Side-chain replacements in a minibinder against SecB

The starting design is a 64-residue minibinder that lays its first strand alongside a strand of its target, the Staphylococcus protein-export chaperone SecB.

Target sequence: MASIREDVQFSNPTISESSFKINENFDSENFEGFGDIKLNLKKYYYEENNEIDNNNNNNGSALLSLEIIIGDIDWKYPFMFKVEIESFFEWENFKGTDIDKFLEINGAAILYSYSRAHISHITNTSKYPSFDLPFYNFTDNDYQ

Starting design: GKSIREEEITIYIRIFRKWDEEEGKYYYEIYVTRENEKGIWMWLFKVDDLGNIILPEMIYVLSQ

Co-folded model of the target and the binder:
């Protein structure tokens, strides 16, 4: 288990799926897109105590699974890359105010960061230049 | 045990390179869509070729 705070630990992230496919019909002369990324974060909660409901310690665990797909939408991108990466998170006496938001921001950021090296490495071994995931600030997802 | 609840968020990031006829330069339009069971939010960022944000704008919200 690794730790991102005294009260939150996570298992070593594990890639559960990775697939890379060159688009042999890519038309570089008519290519209008520059980037095409889909992120899907799933959180599967197993145990939790809500600090609001019962004065218990805020404890719990969840599996976070992040799916990253590059080039999926209309198959006009030079490649398609799919990565699925997951980690098991545990928290005990969580001191923050919102564990769901913490996992969505920090948990997702951890998985995204771990996947970046994998994606860069695989694309670098292809005939195309390496694809590096853009920096994505998960905190800006908290829109009203 | 089995999971007792599940949550899902989907984010789409689509980047298009466009030609600005007035300035004779490329610029980028970045569409970011965030979607969960509560709604769909979409932002458009226009970014010049130096990376400066020209127009950050929320262009669509659908809530439930």
């Amino acid at each position: 288990m690794a730790s991102i705070r005294e009260d939150v630990q996570f298992s070593n992230p594990t890639i559960s799926e990775s697939s890379f496919k060159i688009n042999e019909n890519f038309d570089s002369e008519n290519f209008e897109g520059f980037g095409d990324i889909k992120l899907n974060l799933k959180k599967y909660y197993y145990e939790e105590n809500n600090e609001i409901d019962n004065n218990n310690n805020n404890n719990g665990s969840a599996l976070l699974s992040l799916e990253i797909i590059i080039g999926d939408i209309d198959w006009k991108y030079p490649f398609m890359f799919k990565v699925e990466i997951e980690s098991f998170f545990e928290w005990e006496n969580f001191k923050g105010t919102d564990i769901d938001k913490f996992l969505e921001i920090n948990g997702a950021a951890i998985l995204y960061s771990y996947s970046r090296a994998h994606i860069s490495h695989i694309t670098n071994t292809s005939k195309y230049p390496s694809f590096d995931l853009p920096f994505y600030n998960f905190t800006d997802n908290d829109y009203q | 045990g089995k999971s007792i609840r599940e949550e899902e968020i989907t984010i789409y990031i689509r980047i298009f390179r466009k030609w600005d006829e007035e300035e004779g330069k490329y610029y980028y339009e970045i569409y970011v869509t965030r979607e969960n069971e509560k709604g769909i939010w979409m932002w458009l960022f226009k970014v010049d070729d130096l990376g400066n944000i020209i127009l950050p704008e929320m262009i669509y919200v659908l809530s439930q």

Backbone hydrogen bonds pair binder residues I4 to I15 with the target's F34 to Y45, running in opposite directions. Side chains add packing and salt bridges, while the binder's third strand brings W41 and W43 against target Y143.

Structures and outcomes alike are computed: a prediction, not an assay, settles each comparison. Each variant is built on and compared with the template, the best design so far.

Problem: What follows from K to L at position 2, in the opening loop, together with I to H at position 15, in the first strand?

Solution: Predicted affinity falls sharply. Binder K2 only grazes target Y46, whereas I15 hydrogen-bonds through its backbone to target F34 and G35 and rests against both. The variant cannot be placed reliably on the target. A polar ring may suit position 15 badly, but neither replacement is isolated.

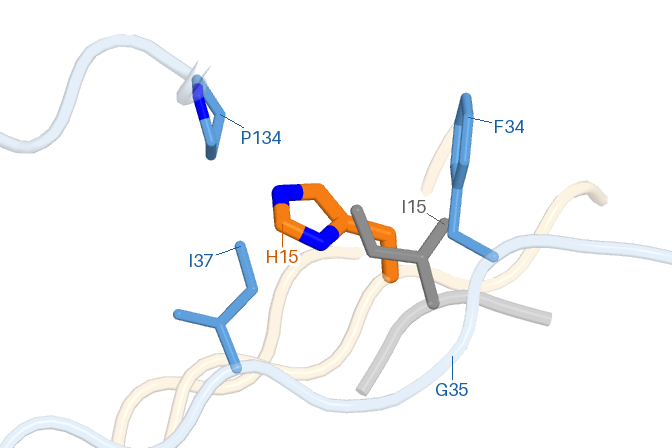
I to H at position 15 is shown with target F34, G35, I37 and P134, with the old side chain gray, the new one orange and target residues blue. Throughout, dashed lines are the polar contacts of just the one model drawn; some don't hold up in repeat predictions, and the text doesn't count them.

Problem: How does R to I at position 5, in the first strand, fare?

Solution: Predicted affinity decreases. Arginine pairs with the backbone of target Y45, lies against that residue and forms salt bridges with target E48 and D100. Isoleucine merely brushes target K43 and Y44, suggesting that this acidic neighborhood favors a long, positive side chain.

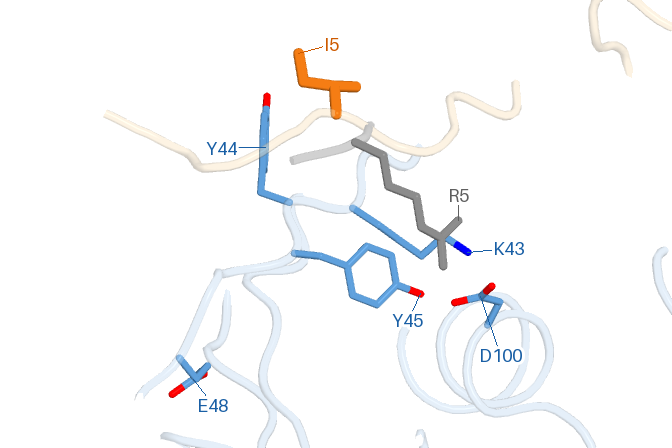
R to I at position 5 appears with target K43, Y44, Y45, E48 and D100.

Problem: What does E to W at position 6, next along the strand, do?

Solution: Predicted binding is essentially unchanged. Both side chains lean on target Y44, and the larger ring brings no net benefit. Some packing against target Y45 and F34 disappears elsewhere. The starting design remains the template.

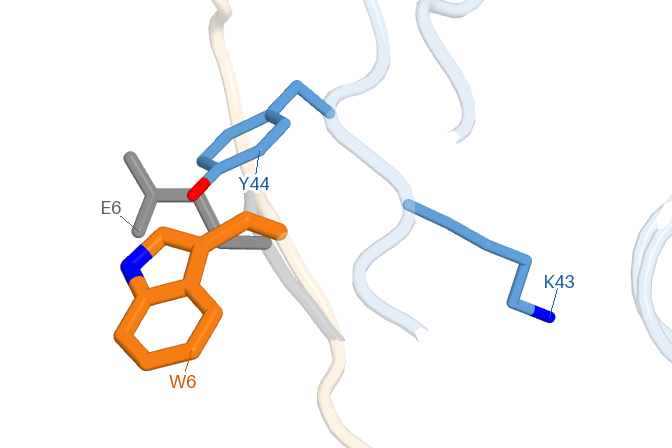
E to W at position 6 appears with target K43 and Y44.

Problem: What is the effect of P to K at position 56, in the binder's helix?

Solution: Predicted affinity increases, and this variant becomes the template. Proline has no lasting target contact, but lysine reaches target D140 and hydrogen-bonds to its backbone. That contact plausibly explains the gain, though removing proline may also steady the helix.

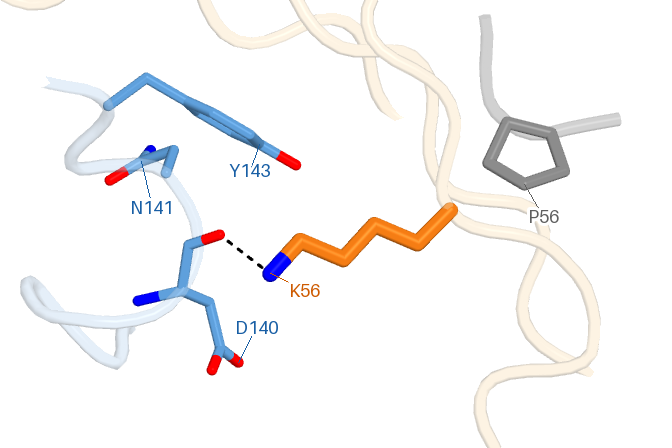
P to K at position 56 appears with target D140, N141 and Y143.

Problem: How does T to N at position 10, midway along the first strand, compare?

Solution: It performs about equally in silico and is not kept. Asparagine preserves threonine's hydrogen bond to target N40 but gives up its packing against target K38, which therefore seems dispensable.

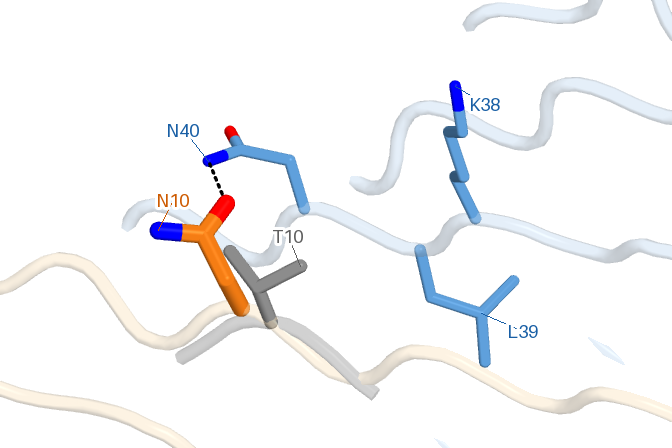
T to N at position 10 appears with target K38, L39 and N40.

Problem: What happens with I to V at position 15?

Solution: The variant is a poorer predicted binder. In this template, isoleucine touches target G35 and P134. Valine retains the backbone bond and packing with G35 but, one carbon shorter, misses P134. Hydrophobic reach appears to matter here.

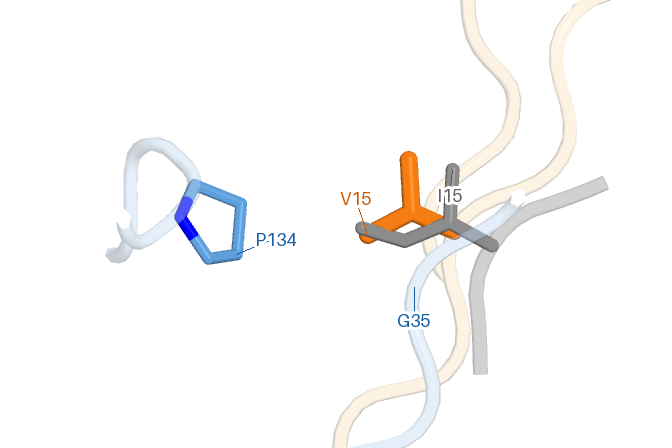
I to V at position 15 appears with target G35 and P134.

Problem: What comes of G to A at position 1, the binder's amino terminus?

Solution: Predicted affinity holds about level, and the template stays. Either residue only skims target Y46, so the added methyl group has little to engage.

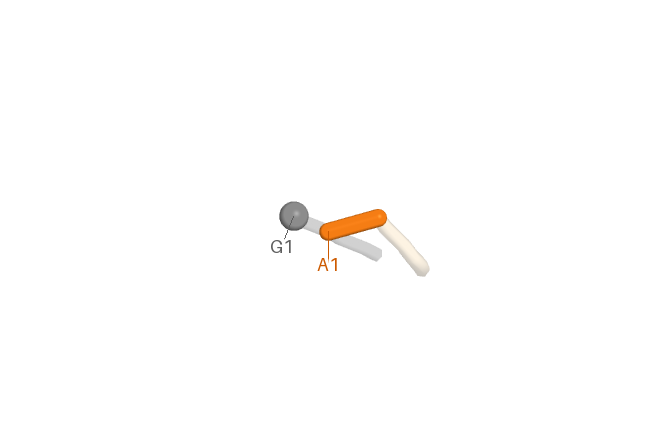
G to A at position 1 is shown, with no target residue near enough to draw.

Problem: How does E to G at position 7, in the first strand, turn out?

Solution: Predicted binding is about the same, so glutamate stays. It lies against target K43 and Y45 and forms a salt bridge with K43, but also sits near the negative target D100. Glycine keeps only the backbone bond to K43. Lost attraction and relieved repulsion may roughly cancel.

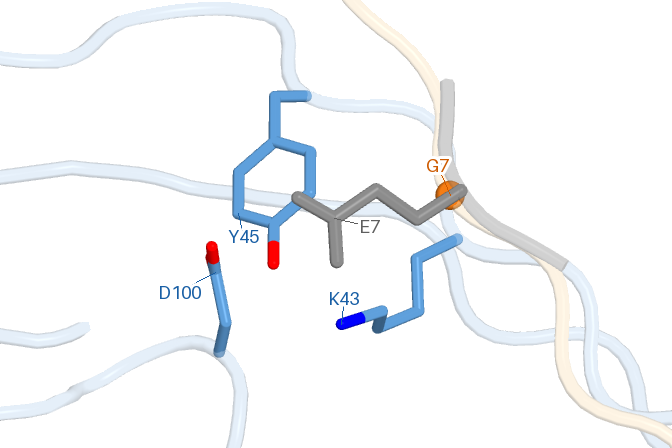
E to G at position 7 appears with target K43, Y45 and D100.

Problem: What does E to Q at position 6 do?

Solution: Predicted affinity scarcely moves, and the template stands. Glutamine rests on target Y44 as glutamate and tryptophan do, so this contact seems indifferent to the negative charge.

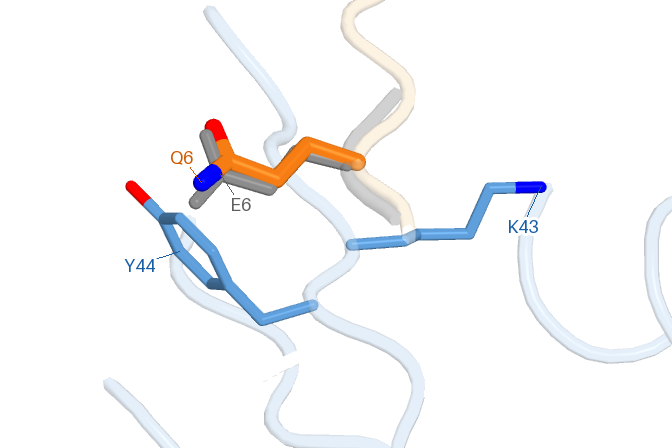
E to Q at position 6 appears with target K43 and Y44.

Problem: What follows from E to F at position 7?

Solution: The variant underperforms badly in silico. Phenylalanine keeps the backbone bond and the packing against target K43 and Y45. The salt bridge goes, but glycine shows that loss to be tolerable. More likely the rigid ring disturbs its neighbors: binder S3, I4 and R5 lose side contacts with target Y46, Y45 and E48, respectively.

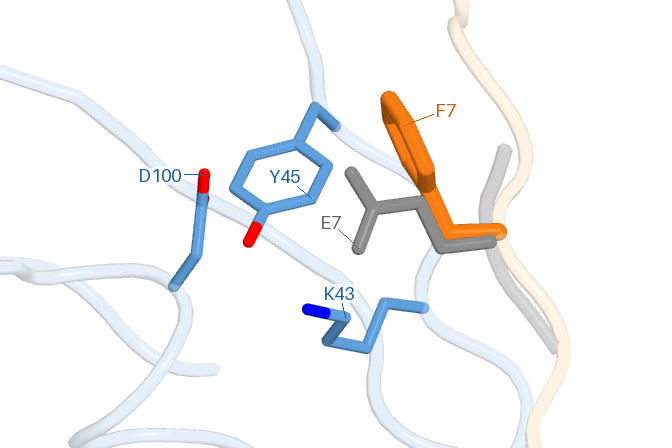
E to F at position 7 appears with target K43, Y45 and D100.

Problem: How does I to T at position 53, in the helix, fare?

Solution: Predicted binding is effectively unchanged, and isoleucine stays. Neither residue contacts the target consistently, which probably explains why the added polarity matters little.

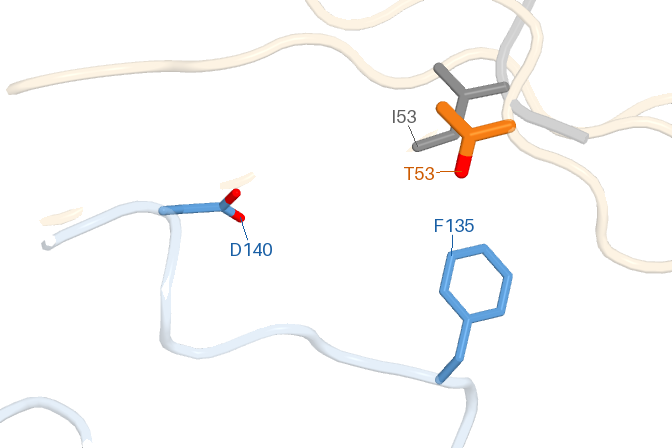
I to T at position 53 appears with target F135 and D140.

Problem: What results from I to F at position 4, in the first strand, combined with F to K at position 45, in the third?

Solution: Predicted binding is greatly reduced. Phenylalanine at position 4 touches target Y44 and Y46 but lacks isoleucine's backbone bond and packing with target Y45. Lysine at binder position 45 gives up a faint contact with target N141. The binder shifts, its R5 losing target E48 and its I11 no longer packing against target L39, and new contacts with target D36 and F34 evidently do not compensate. Disturbed strand pairing is a plausible cause, but either replacement could contribute.

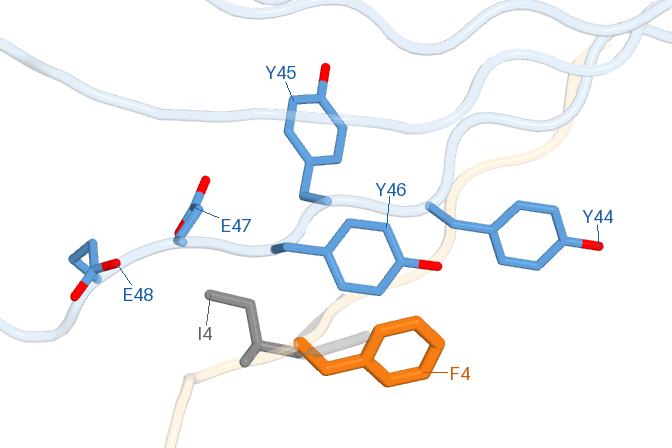
I to F at position 4 appears with target Y44, Y45, Y46, E47 and E48.

Problem: What is the effect of Y to R at position 12, in the first strand?

Solution: The variant is a comparable predicted binder and is not adopted. Tyrosine's packing against target K38 gives way to a salt bridge with target D36, apparently an even trade.

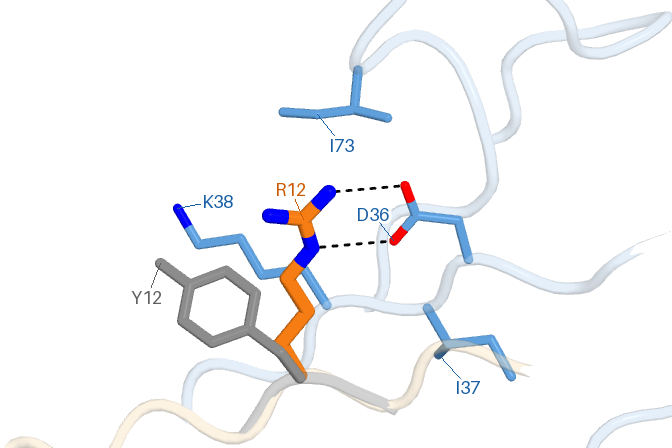
Y to R at position 12 appears with target D36, I37, K38 and I73.

Problem: How does I to T at position 11, in the same strand, compare?

Solution: Predicted affinity is roughly unchanged, leaving the template in place. Threonine loses target Y136 but keeps the backbone bond and packing with target L39. Its branched shape, well suited to strands like isoleucine's, may be enough.

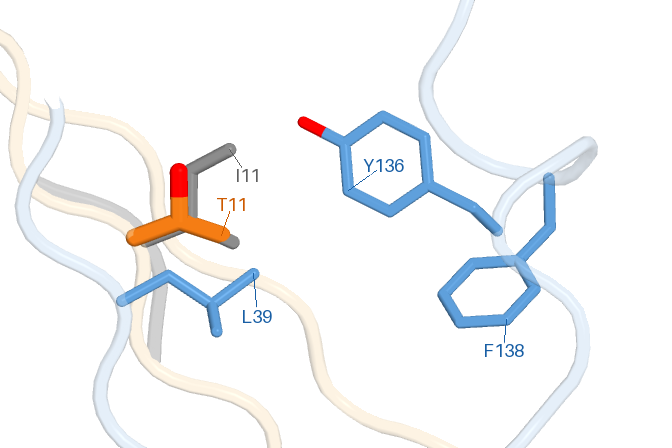
I to T at position 11 appears with target L39, Y136 and F138.

Problem: What happens with R to N at position 5?

Solution: Predicted affinity falls steeply. Asparagine holds the backbone bond to target Y45 but loses the packing there and the salt bridges to target E48 and D100. Binder S3 and I4 also lose packing. Backbone pairing alone seems insufficient at this position.

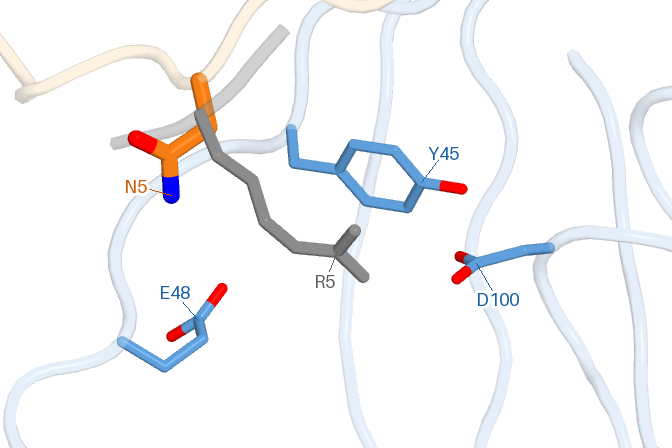
R to N at position 5 appears with target Y45, E48 and D100.

Problem: What comes of Y to H at position 12 together with W to K at position 41, in the third strand?

Solution: Predicted binding is improved, and both replacements enter the template. Histidine stays against target K38 and adds a hydrogen bond to target D36. Lysine exchanges tryptophan's glancing contact with target Y143 for a salt bridge to target D140. Both plausibly suit their acidic partners, so neither earns sole credit. The gain comes although binder R5 loses target E48 and binder T10 loses target K38.

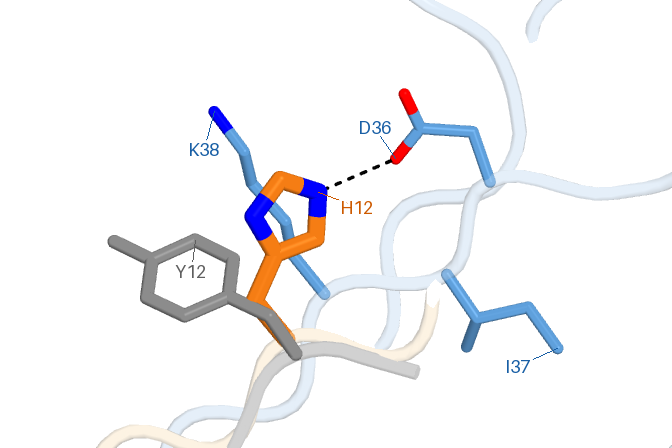
Y to H at position 12 appears with target D36, I37 and K38.

Problem: How does R to H at position 5 turn out?

Solution: It underperforms in silico. Histidine keeps the backbone bond to target Y45, but not arginine's packing there or its salt bridge to target D100. Nearby pairing rearranges, with binder S3 bonding to target E47 and binder I4 losing its bond to Y45. Histidine is probably too short and too weakly charged to substitute.

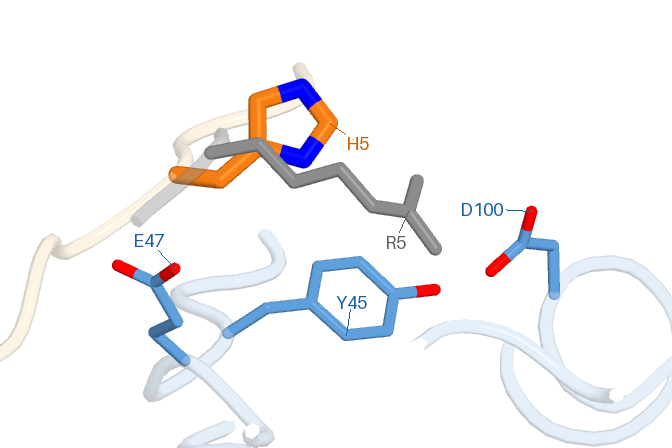
R to H at position 5 appears with target Y45, E47 and D100.

Problem: What does F to H at position 45 do?

Solution: Predicted affinity rises, making this variant the template. Phenylalanine now rests against target N141, whereas histidine has no stable target contact, so local contacts do not explain the gain. The binder shifts: its helix residue I54 meets target I37 and Y112, its I4 meets target E48, and its first strand leaves target Y136 and F138. The benefit may come from this new seating.

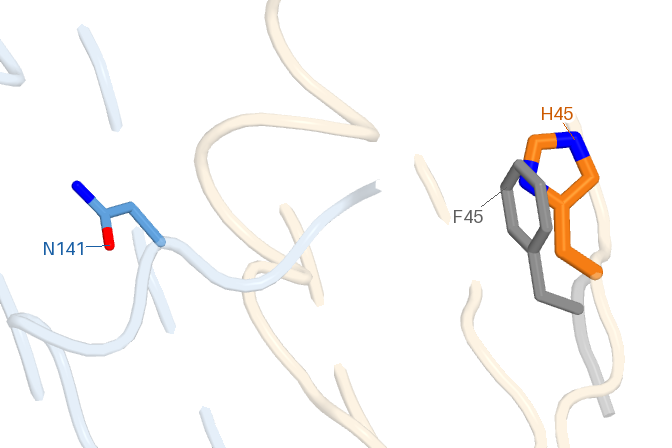
F to H at position 45 appears with target N141.

Problem: What is the effect of M to P at position 58, in the helix?

Solution: The variant is a far poorer predicted binder. Methionine nestles against target L39, A108 and Y112, while proline makes no persistent contact. The binder shifts, its I54 leaving target I37 and Y112 and its first strand returning to target Y136. Proline likely both removes a hydrophobic anchor and distorts the helix.

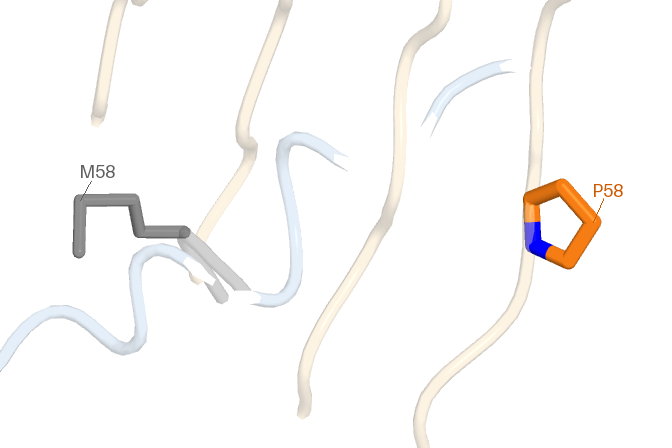
M to P at position 58 is shown with the old binder laid onto the new pose and no target residue near enough to draw.

The best design overall carries Y to H at position 12, W to K at position 41, F to H at position 45 and P to K at position 56. It is a far better predicted binder than the starting design, and its interface is modelled with confidence.

Final design: GKSIREEEITIHIRIFRKWDEEEGKYYYEIYVTRENEKGIKMWLHKVDDLGNIILKEMIYVLSQ

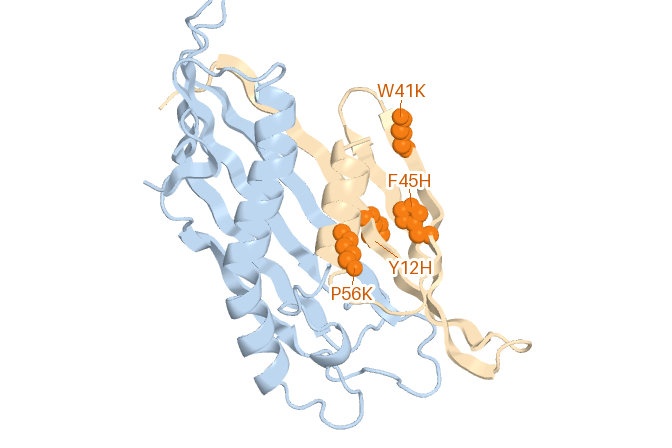
The final complex shows the target in pale blue, the binder in pale orange and side chains that differ from the start as orange spheres.

The predictions favor a binder strand, positions 4 to 15, paired with target G35 to Y45. Position 5 prefers arginine, which reaches target E48 and D100, and position 15 prefers isoleucine to valine. In the final model, the binder's hydrophobic helix residues I54, L55, M58 and L62 cover a patch including target I37, L39, I105, A108, A109 and Y112.

Histidine at binder position 12 and lysine at 41 are favored as a pair, and histidine at 45 and lysine at 56 individually, although the lysines' contacts with target D140 do not persist in the final pose. Binder positions 1, 6, 10, 11 and 53 tolerate the replacements tried. The predictions argue against shorter, neutral residues at 5, phenylalanine at 7, proline at 58, and phenylalanine at 4 combined with lysine at 45.